Mutating an antibody Fv against a Stenotrophomonas PH domain-containing protein

A histidine flanked by aspartates supplied the only aromatic ring in this site on a PH domain-containing protein from Stenotrophomonas. The rest was largely helical, with many acidic and aliphatic side chains. All structures and binding effects described here were computed, and none was measured.

Target sequence: MTTKLTREELDQWLQDLALRMKPEAETALAGDIAEIVAGEVEVIEPRVAMVDFDHFHDQVSSLIEELACVGAGKADEPTAR

Starting Fv: VH: QVQLVQSGAEVKKTGSSVKVSCKASGYTLNSYFVHWVRQAPGQALEWMGHFNLKKSEAKYNDKFKGRVTLTVDRSMSTAYMELSSLRSEDTAMYYCKTLYKKQEYWGQGTMVTVSS VL: DIVMTQSPDSLAVSLGERATINCKSSQSLYKPRLRLNLLTWYQQKPGQPPKLLIYWASRRFSGVPDRFSGSGSGTDFTLTISSLQAEDVAVYYCQNTNKKPKTFGQGTKVEIK

Here is the predicted structure of the unmutated complex.
Amino acid sequence: MTTKLTREELDQWLQDLALRMKPEAETALAGDIAEIVAGEVEVIEPRVAMVDFDHFHDQVSSLIEELACVGAGKADEPTAR
Amino acid sequence: QVQLVQSGAEVKKTGSSVKVSCKASGYTLNSYFVHWVRQAPGQALEWMGHFNLKKSEAKYNDKFKGRVTLTVDRSMSTAYMELSSLRSEDTAMYYCKTLYKKQEYWGQGTMVTVSS
Amino acid sequence: DIVMTQSPDSLAVSLGERATINCKSSQSLYKPRLRLNLLTWYQQKPGQPPKLLIYWASRRFSGVPDRFSGSGSGTDFTLTISSLQAEDVAVYYCQNTNKKPKTFGQGTKVEIK
């Protein structure tokens, strides 16, 4: 069994990921940002406790949105269908 | 001011190699990836691969694996694509692309013509 | 490899009218871990390199006019130009950006009717 992170350790990992990725978002394409983050998520996901799963993925989604918008004009989102 | 400048057109014989350069001008090449895409005349775009500047490693479209080598000279802010064992179907416009400051930059293209 | 199929291969649309381009992938482009559809749209005018329009299926890239929108999920995607302008005459490509190789569709040529 893979040792699970505590919520505090998970949040630290997410914060560290955000700090690493924000400078990279200045030089990565949007599709590349998703690929990079997906790779990091794949490595850590087995260590995410079941009770933290929704929190983890919500935070990953928020990070991706933040990275897509940093340093550039707002990307307009099409109307929902 | 910020741009990617590619080397000039090439006329090559089948069986030879070509090396296309892609120089970042107006900034130091510090993108996360440099992508290479080609387009045969009148045909669709084709992704060849990318070079990851953070890991210093390349990933290739398996169609080209063994014939394509992607490299970067950081001191010259220049990416290179080398295609070996050229065939007539390799006749295409070759592009490099990267992102800088949340803008997408493409080189002007390098026409490579392969004939017997 | 994920096969990307566009329809139609070409279309002619009157100025100010709606143009609709469809793109279908042979495998899902939805990445559950990210809650994103990793599909990209490009515009290419003759003699020019492609220009990024839409990423993640529905997000307009910086500087892209509001008349361009993307929609769809999974394997079925649509690019819509709500009011075609003369400068929109181009070939449009969808691209799988979910899995390598990052394959392109065959392109859709948009012309003025």
């Amino acid at each position: 069994m893979t040792t699970k992170l505590t919520r505090e350790e998970l949040d630290q990992w997410l914060q560290d990921l955000a700090l690493r990725m924000k400078p990279e978002a200045e030089t990565a394409l949007a599709g590349d940002i998703a690929e990079i983050v997906a790779g990091e998520v794949e490595v850590i996901e087995p260590r995410v406790a079941m009770v933290d799963f929704d929190h983890f993925h919500d935070q990953v989604s928020s990070l991706i949105e933040e990275l897509a918008c940093v340093g550039a004009g707002k990307a307009d989102e099409p109307t929902a269908r | 001011q910020v741009q990617l400048v590619q080397s000039g057109a090439e006329v090559k014989k089948t069986g030879s190699s070509v090396k296309v350069s892609c120089k970042a001008s107006g900034y130091t090449l510090n993108s996360y990836f440099v992508h290479w895409v080609r387009q045969a005349p009148g045909q669709a775009l084709e992704w060849m691969g990318h070079f990851n500047l953070k890991k210093s490693e390349a990933k290739y479209n398996d169609k080209f694996k063994g014939r394509v080598t992607l490299t970067v000279d950081r001191s010259m802010s220049t990416a290179y694509m080398e295609l070996s064992s050229l065939r007539s179907e390799d006749t295409a416009m070759y592009y490099c692309k990267t992102l800088y400051k949340k803008q997408e930059y493409w080189g002007q293209g390098t026409m490579v013509t392969v004939s017997s | 490899d994920i096969v990307m199929t566009q329809s139609p291969d070409s279309l002619a649309v009157s100025l100010g009218e709606r143009a609709t381009i469809n793109c279908k992938s042979s495998q899902s482009l939805y990445k559950p871990r990210l809650r994103l559809n990793l599909l990209t749209w490009y515009q290419q005018k003759p003699g020019q390199p492609p220009k990024l329009l839409i990423y993640w299926a529905s997000r307009r890239f910086s500087g892209v006019p509001d008349r361009f929108s993307g929609s769809g999920s999974g394997t079925d995607f649509t690019l819509t130009i709500s009011s075609l302008q003369a400068e929109d005459v181009a070939v449009y490509y969808c691209q799988n950006t979910n899995k390598k190789p990052k394959t392109f569709g065959q392109g859709t040529k948009v012309e003025i009717k």

Numbering runs sequentially along each chain. Antibody residues are labelled heavy-chain or light-chain, and unlabelled residues belong to the target. Each mutant was built on the baseline, the best design so far, and was discarded unless it improved on it.

1. For heavy-chain S to D at position 56, L to F at 99 and Y to H at 100, the predicted outcome was a gain in binding. In CDR-H3, heavy-chain F99 lay against T27, A28 and L29, as the leucine had. Heavy-chain position 100 still only grazed E26, and heavy-chain position 56 made no lasting contact. The contacts left the gain unexplained, but the mutant became the baseline.

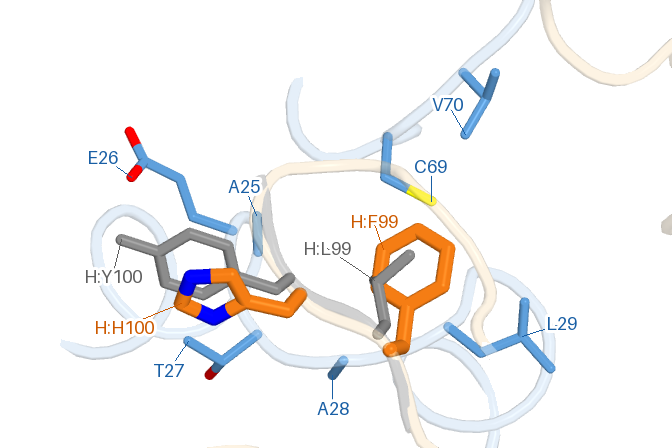
Heavy-chain L to F at 99 and Y to H at 100 near target E26 to L29, with old side chains gray, new ones orange and the target blue. The close-ups each come from a single predicted structure, whose polar contacts are dashed; some don't hold up in repeat predictions, and the text doesn't count them.

2. With heavy-chain F to D at position 99 and light-chain S to D at 58, modelled binding moved sharply upward. The heavy-chain aspartate stayed against A28 and L29 and added a hydrogen bond to the L29 backbone, which may have offset its uncomfortable proximity to D32. Light-chain position 58 made no persistent contact either way. The pose also shifted, so credit was hard to assign. Both mutations were kept.

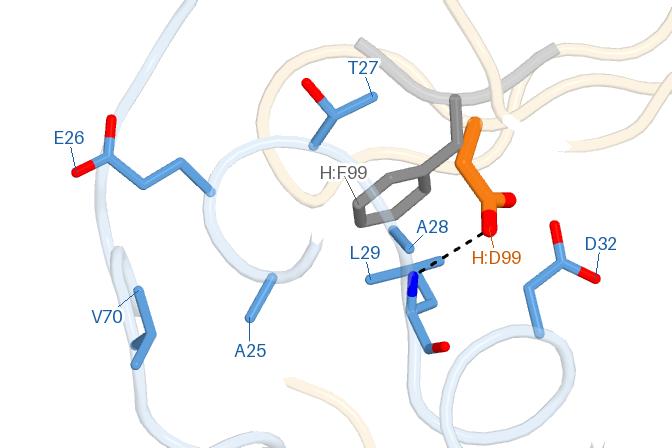
Heavy-chain F to D at 99 with target A28, L29 and D32.

3. The mutant with heavy-chain D to N at position 99 and K to R at 102 behaved as a weaker binder in the calculations. The asparagine lost the L29 hydrogen bond. Heavy-chain K102 had bonded to the backbone of A25, A28, L67, A68 and V70, whereas arginine gave up A28 and the packing against L29. A compact ammonium group may suit this cluster of backbone atoms better than a flat guanidinium.

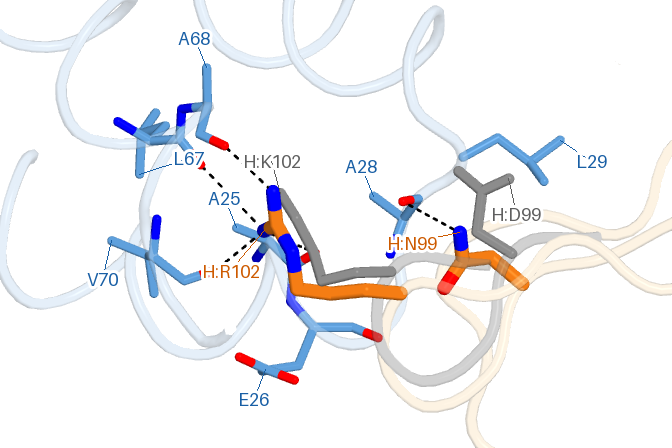
Heavy-chain K to R at 102 and D to N at 99 with target A25, A28, L29 and V70.

4. Our calculations indicated that heavy-chain Y to F at position 32, with D to R at 99, strongly disfavored complex formation. Heavy-chain Y32 had rested on E24 and I36. The mutant could not be placed reliably, so its contacts were unknown. Crowding by the long arginine beside A28 and L29 was one possible cause, and loss of the tyrosine hydroxyl another.

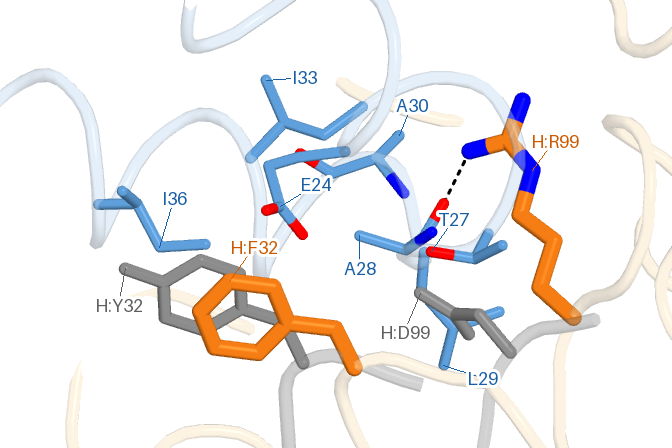
Heavy-chain D to R at 99 and Y to F at 32 with target E24, A28, L29 and I36.

5. For light-chain L to G at position 34 and Y to I at 55, the predicted outcome was a large loss of binding. Light-chain L34, in CDR-L1, had covered a hydrophobic patch formed by A34, V37, A38 and I64. Glycine offered only a backbone hydrogen bond to S61. The framework isoleucine kept the tyrosine's contact with A30 and added G31, making the vacated patch the likelier cause.

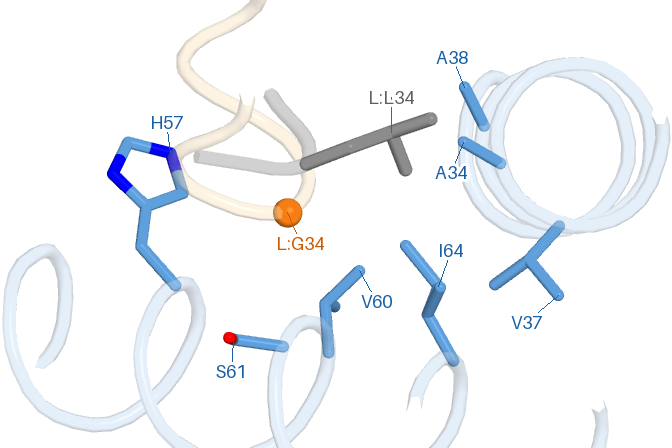
Light-chain L to G at 34 with target A34, V37, A38 and I64.

6. After light-chain K to N at position 31, modelled binding moved upward. Both side chains merely brushed A38, so although this mutation was tested alone, no contact accounted for its benefit. It was carried forward.

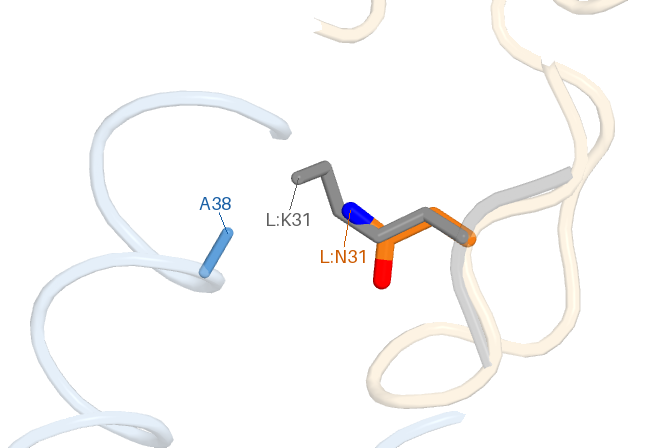
Light-chain K to N at 31 beside target A38.

7. The mutant with light-chain R to K at position 33 and L to N at 36 behaved as an improved binder in the model. The lysine preserved the E45 salt bridge and the packing on V41 and E42, and made a backbone hydrogen bond to H57. The asparagine traded packing on I64 for a hydrogen bond to E65, plausibly a good fit for the polar edge of the patch. Light-chain R35 also gained contacts with D54. This pair entered the baseline.

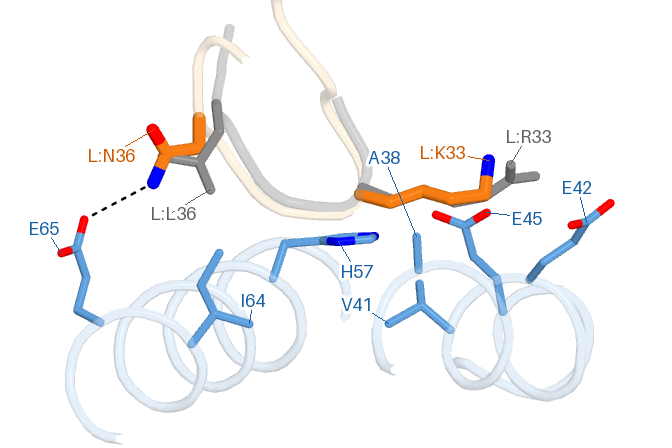
Light-chain R to K at 33 and L to N at 36 with target E45, H57, I64 and E65.

8. Our calculations indicated that light-chain L to W at position 38, with F to P at 61, strongly disfavored the complex. Tryptophan extended the leucine's contact with A34 to E35 and A38, while proline abandoned the phenylalanine's packing on L29 and only skimmed D76. Light-chain R35 lost its packing and backbone bond at D54. The bulky indole may have displaced its neighbours, or uncovering L29 may have been costly.

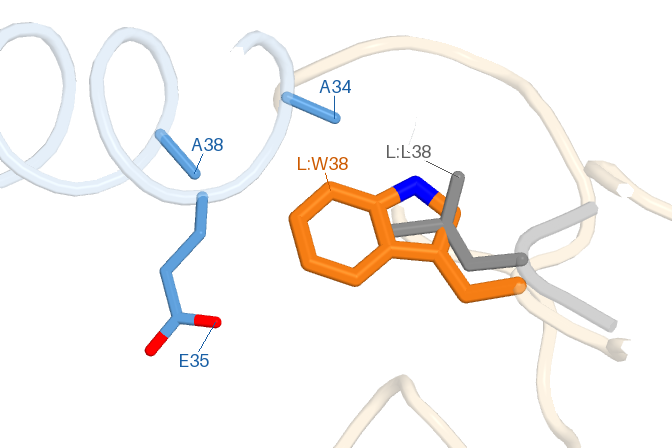
Light-chain L to W at 38 with target A34, E35 and A38.

9. For heavy-chain D to N at position 99 and light-chain R to N at 35, the computed outcome was a large loss of binding. This time heavy-chain N99 retained the L29 hydrogen bond. Light-chain R35 had lain against H57 and formed salt bridges with D54 and D58, but its replacement reached only S61. Leaving those aspartates without a positive partner probably contributed.

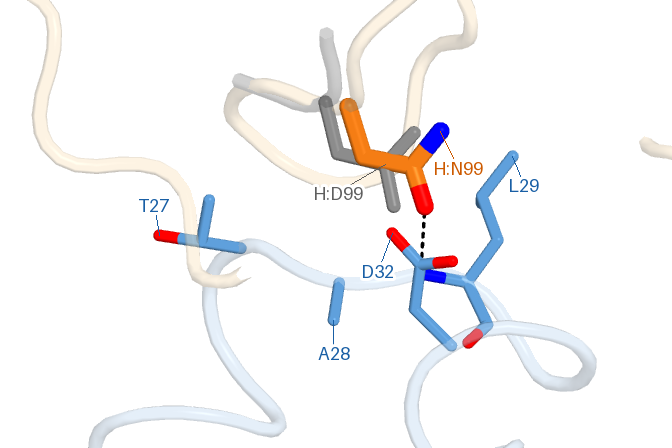
Heavy-chain D to N at 99 with target T27, A28, L29 and D32.

10. With heavy-chain Q to R at position 103 and light-chain R to K at 35, modelled binding moved steeply downward. The heavy-chain mutation removed only a glancing contact with L29. The lysine still paired with D54 and D58 and lay on H57, but lost the hydrogen bond to the D54 backbone. Charge alone may not replace arginine's broad hydrogen-bonding group, though the two mutations were not separated.

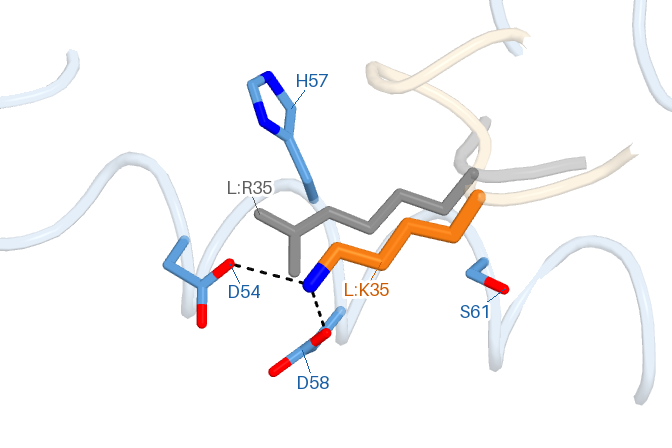
Light-chain R to K at 35 with target D54, H57, D58 and S61.

11. The mutant with light-chain L to Y at position 34 behaved as a badly compromised binder in the model. Tyrosine kept A38 and I64 and gained hydrogen bonds involving A34 and S61, but no longer packed on A34 or V37. Light-chain K33 also slipped off V41 and E42. This single mutation suggested that close aliphatic packing was worth more here than added polar contacts.

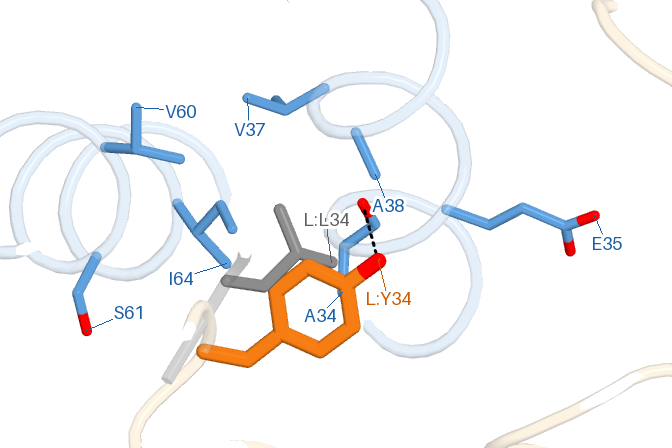
Light-chain L to Y at 34 with target A34, V37, A38 and I64.

12. Our calculations indicated that light-chain R to N at position 35, with K to L at 102, disfavored complex formation. The asparagine touched H57 and hydrogen-bonded to D58 and S61, but could not replace the salt bridges. In CDR-L3, the leucine forfeited the lysine's salt bridge to E35, and light-chain K33 lost its own to E45. Reduced charge pairing was the likely cost.

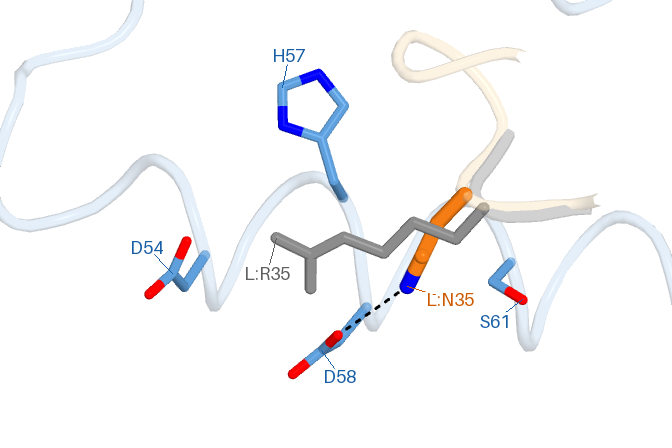
Light-chain R to N at 35 with target D54, H57, D58 and S61.

13. For light-chain R to H at position 35 and R to N at 60, the predicted outcome was a loss of binding. Histidine, shorter and mostly neutral, sat against H57, D58 and S61 without salt bridges. The asparagine dropped the arginine's contact with T79. Either loss could have mattered.

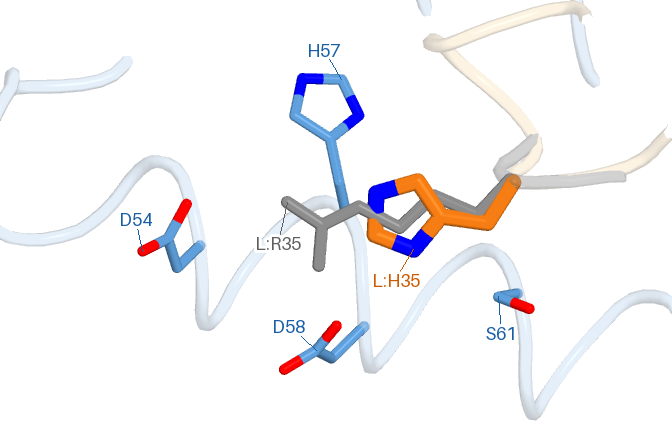
Light-chain R to H at 35 with target D54, H57, D58 and S61.

14. With light-chain L to F at position 34, N to L at 36 and D to S at 58, modelled binding moved far downward. Phenylalanine reached V60 but, like tyrosine, missed V37, and light-chain K33 again left V41 and E42. The new leucine lost the E65 hydrogen bond. Serine preserved the backbone bonds to T79 that the baseline aspartate now made, pointing toward the CDR-L1 mutations as the cause.

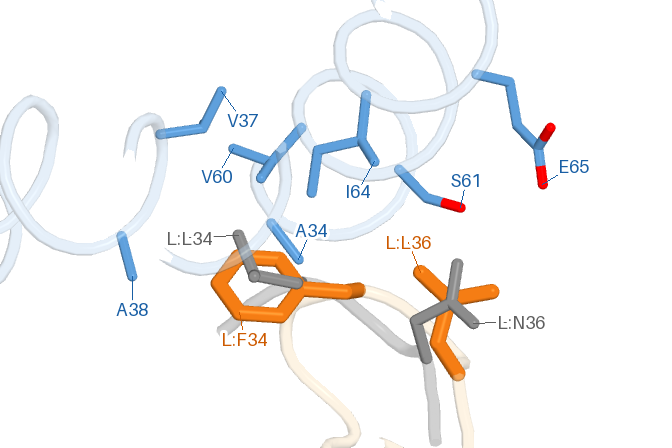
Light-chain L to F at 34 and N to L at 36 with target V37, V60, I64 and E65.

15. The mutant with heavy-chain F to H at position 33 and light-chain K to R at 33 behaved as a much poorer binder in the calculations. No dependable binding mode emerged. Heavy-chain F33 had packed against D32, E35 and I36. Because earlier designs had accommodated light-chain R33, the smaller, more polar heavy-chain ring was the stronger suspect.

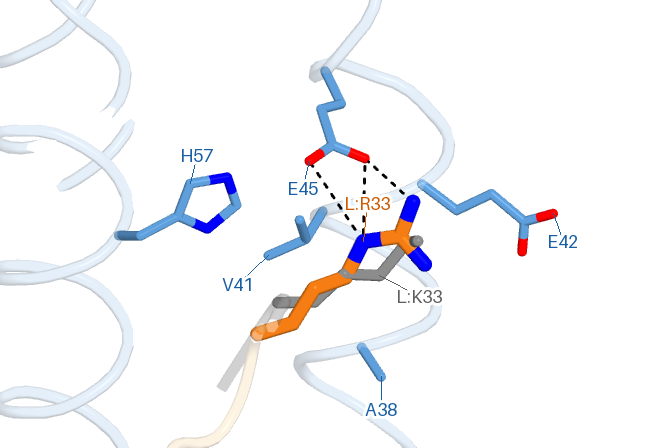
Light-chain K to R at 33 with target V41, E42, E45 and H57.

16. Our calculations indicated that light-chain K to R at position 33, with R to N at 35, strongly disfavored the complex. The new arginine held V41 and the E45 salt bridge but lost E42 and H57. The asparagine scarcely reached S61, leaving D54 and D58 unpaired. Adding arginine at one position did not make up for removing it at the other.

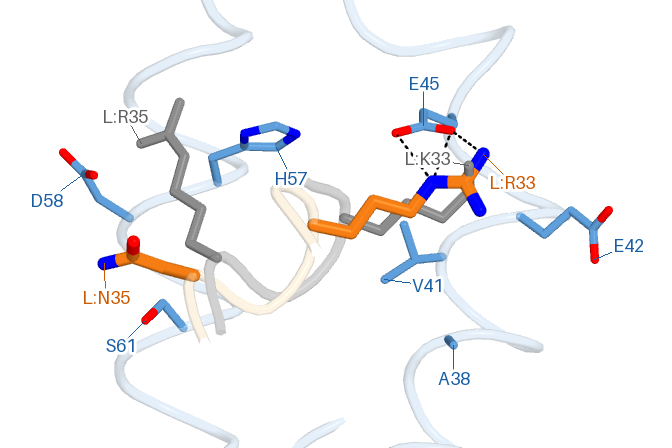
Light-chain K to R at 33 and R to N at 35 with target E45, H57, D58 and S61.

17. For heavy-chain H to Y at position 50 and light-chain K to N at 33, the predicted outcome was a loss of binding. Tyrosine kept the histidine's packing on E35 and added a hydrogen bond. Asparagine still contacted V41 and H57 but lost E42 and the E45 salt bridge, while light-chain R35 loosened its hold on D54. These losses presumably outweighed the new bond.

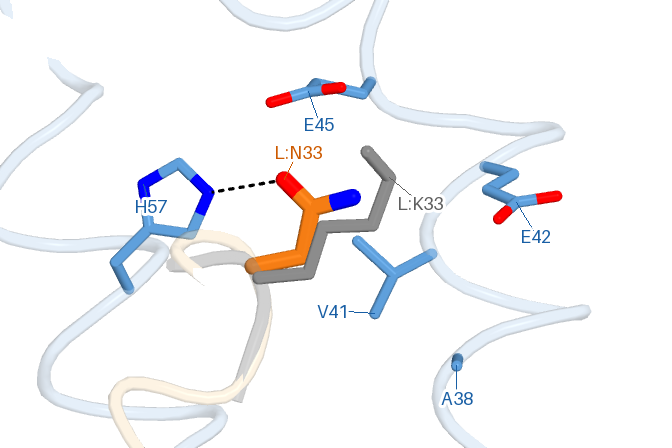
Light-chain K to N at 33 with target V41, E42, E45 and H57.

Mutant 7 was the best design overall, with a confidently modelled interface and predicted binding far better than at the start. It carried heavy-chain D56, D99 and H100, and light-chain N31, K33, N36 and D58.

Final Fv: VH: QVQLVQSGAEVKKTGSSVKVSCKASGYTLNSYFVHWVRQAPGQALEWMGHFNLKKDEAKYNDKFKGRVTLTVDRSMSTAYMELSSLRSEDTAMYYCKTDHKKQEYWGQGTMVTVSS VL: DIVMTQSPDSLAVSLGERATINCKSSQSLYNPKLRNNLLTWYQQKPGQPPKLLIYWADRRFSGVPDRFSGSGSGTDFTLTISSLQAEDVAVYYCQNTNKKPKTFGQGTKVEIK

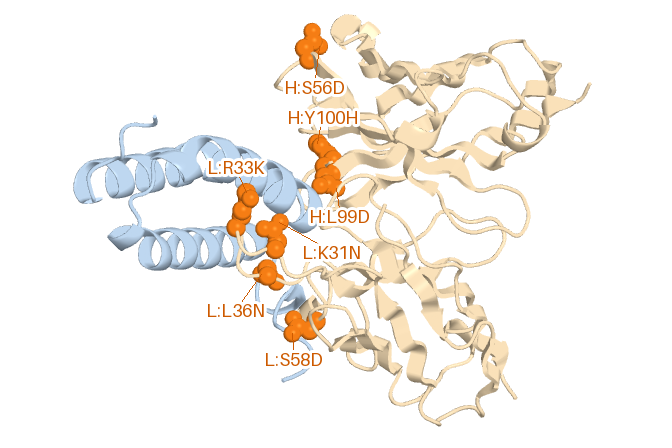
The final complex, with the target pale blue, the binder pale orange and side chains that differ from the start as orange spheres.

The predictions favored a binder that pairs this target's acids with positive side chains around a snug hydrophobic contact. In CDR-L1, that meant light-chain K33 for E45, leucine at 34 for the A34, V37, A38 and I64 patch, arginine at 35 for D54, H57 and D58, and asparagine at 36 for E65. Light-chain W56 and F61 covered more nonpolar surface, and light-chain K100 and K102 paired with E35. The A25 to L29 stretch was best met through its backbone, by heavy-chain D99 and K102, with aromatic heavy-chain Y32 and F33 resting on nearby I36.

The models argued against glycine or aromatic rings at light-chain position 34, replacing light-chain R35, removing the lysines that pair with glutamates, and arginine at heavy-chain positions 99 or 102. Most of these preferences were inferred from combined mutations, and only light-chain N31 and the preference for light-chain L34 over tyrosine were tested alone.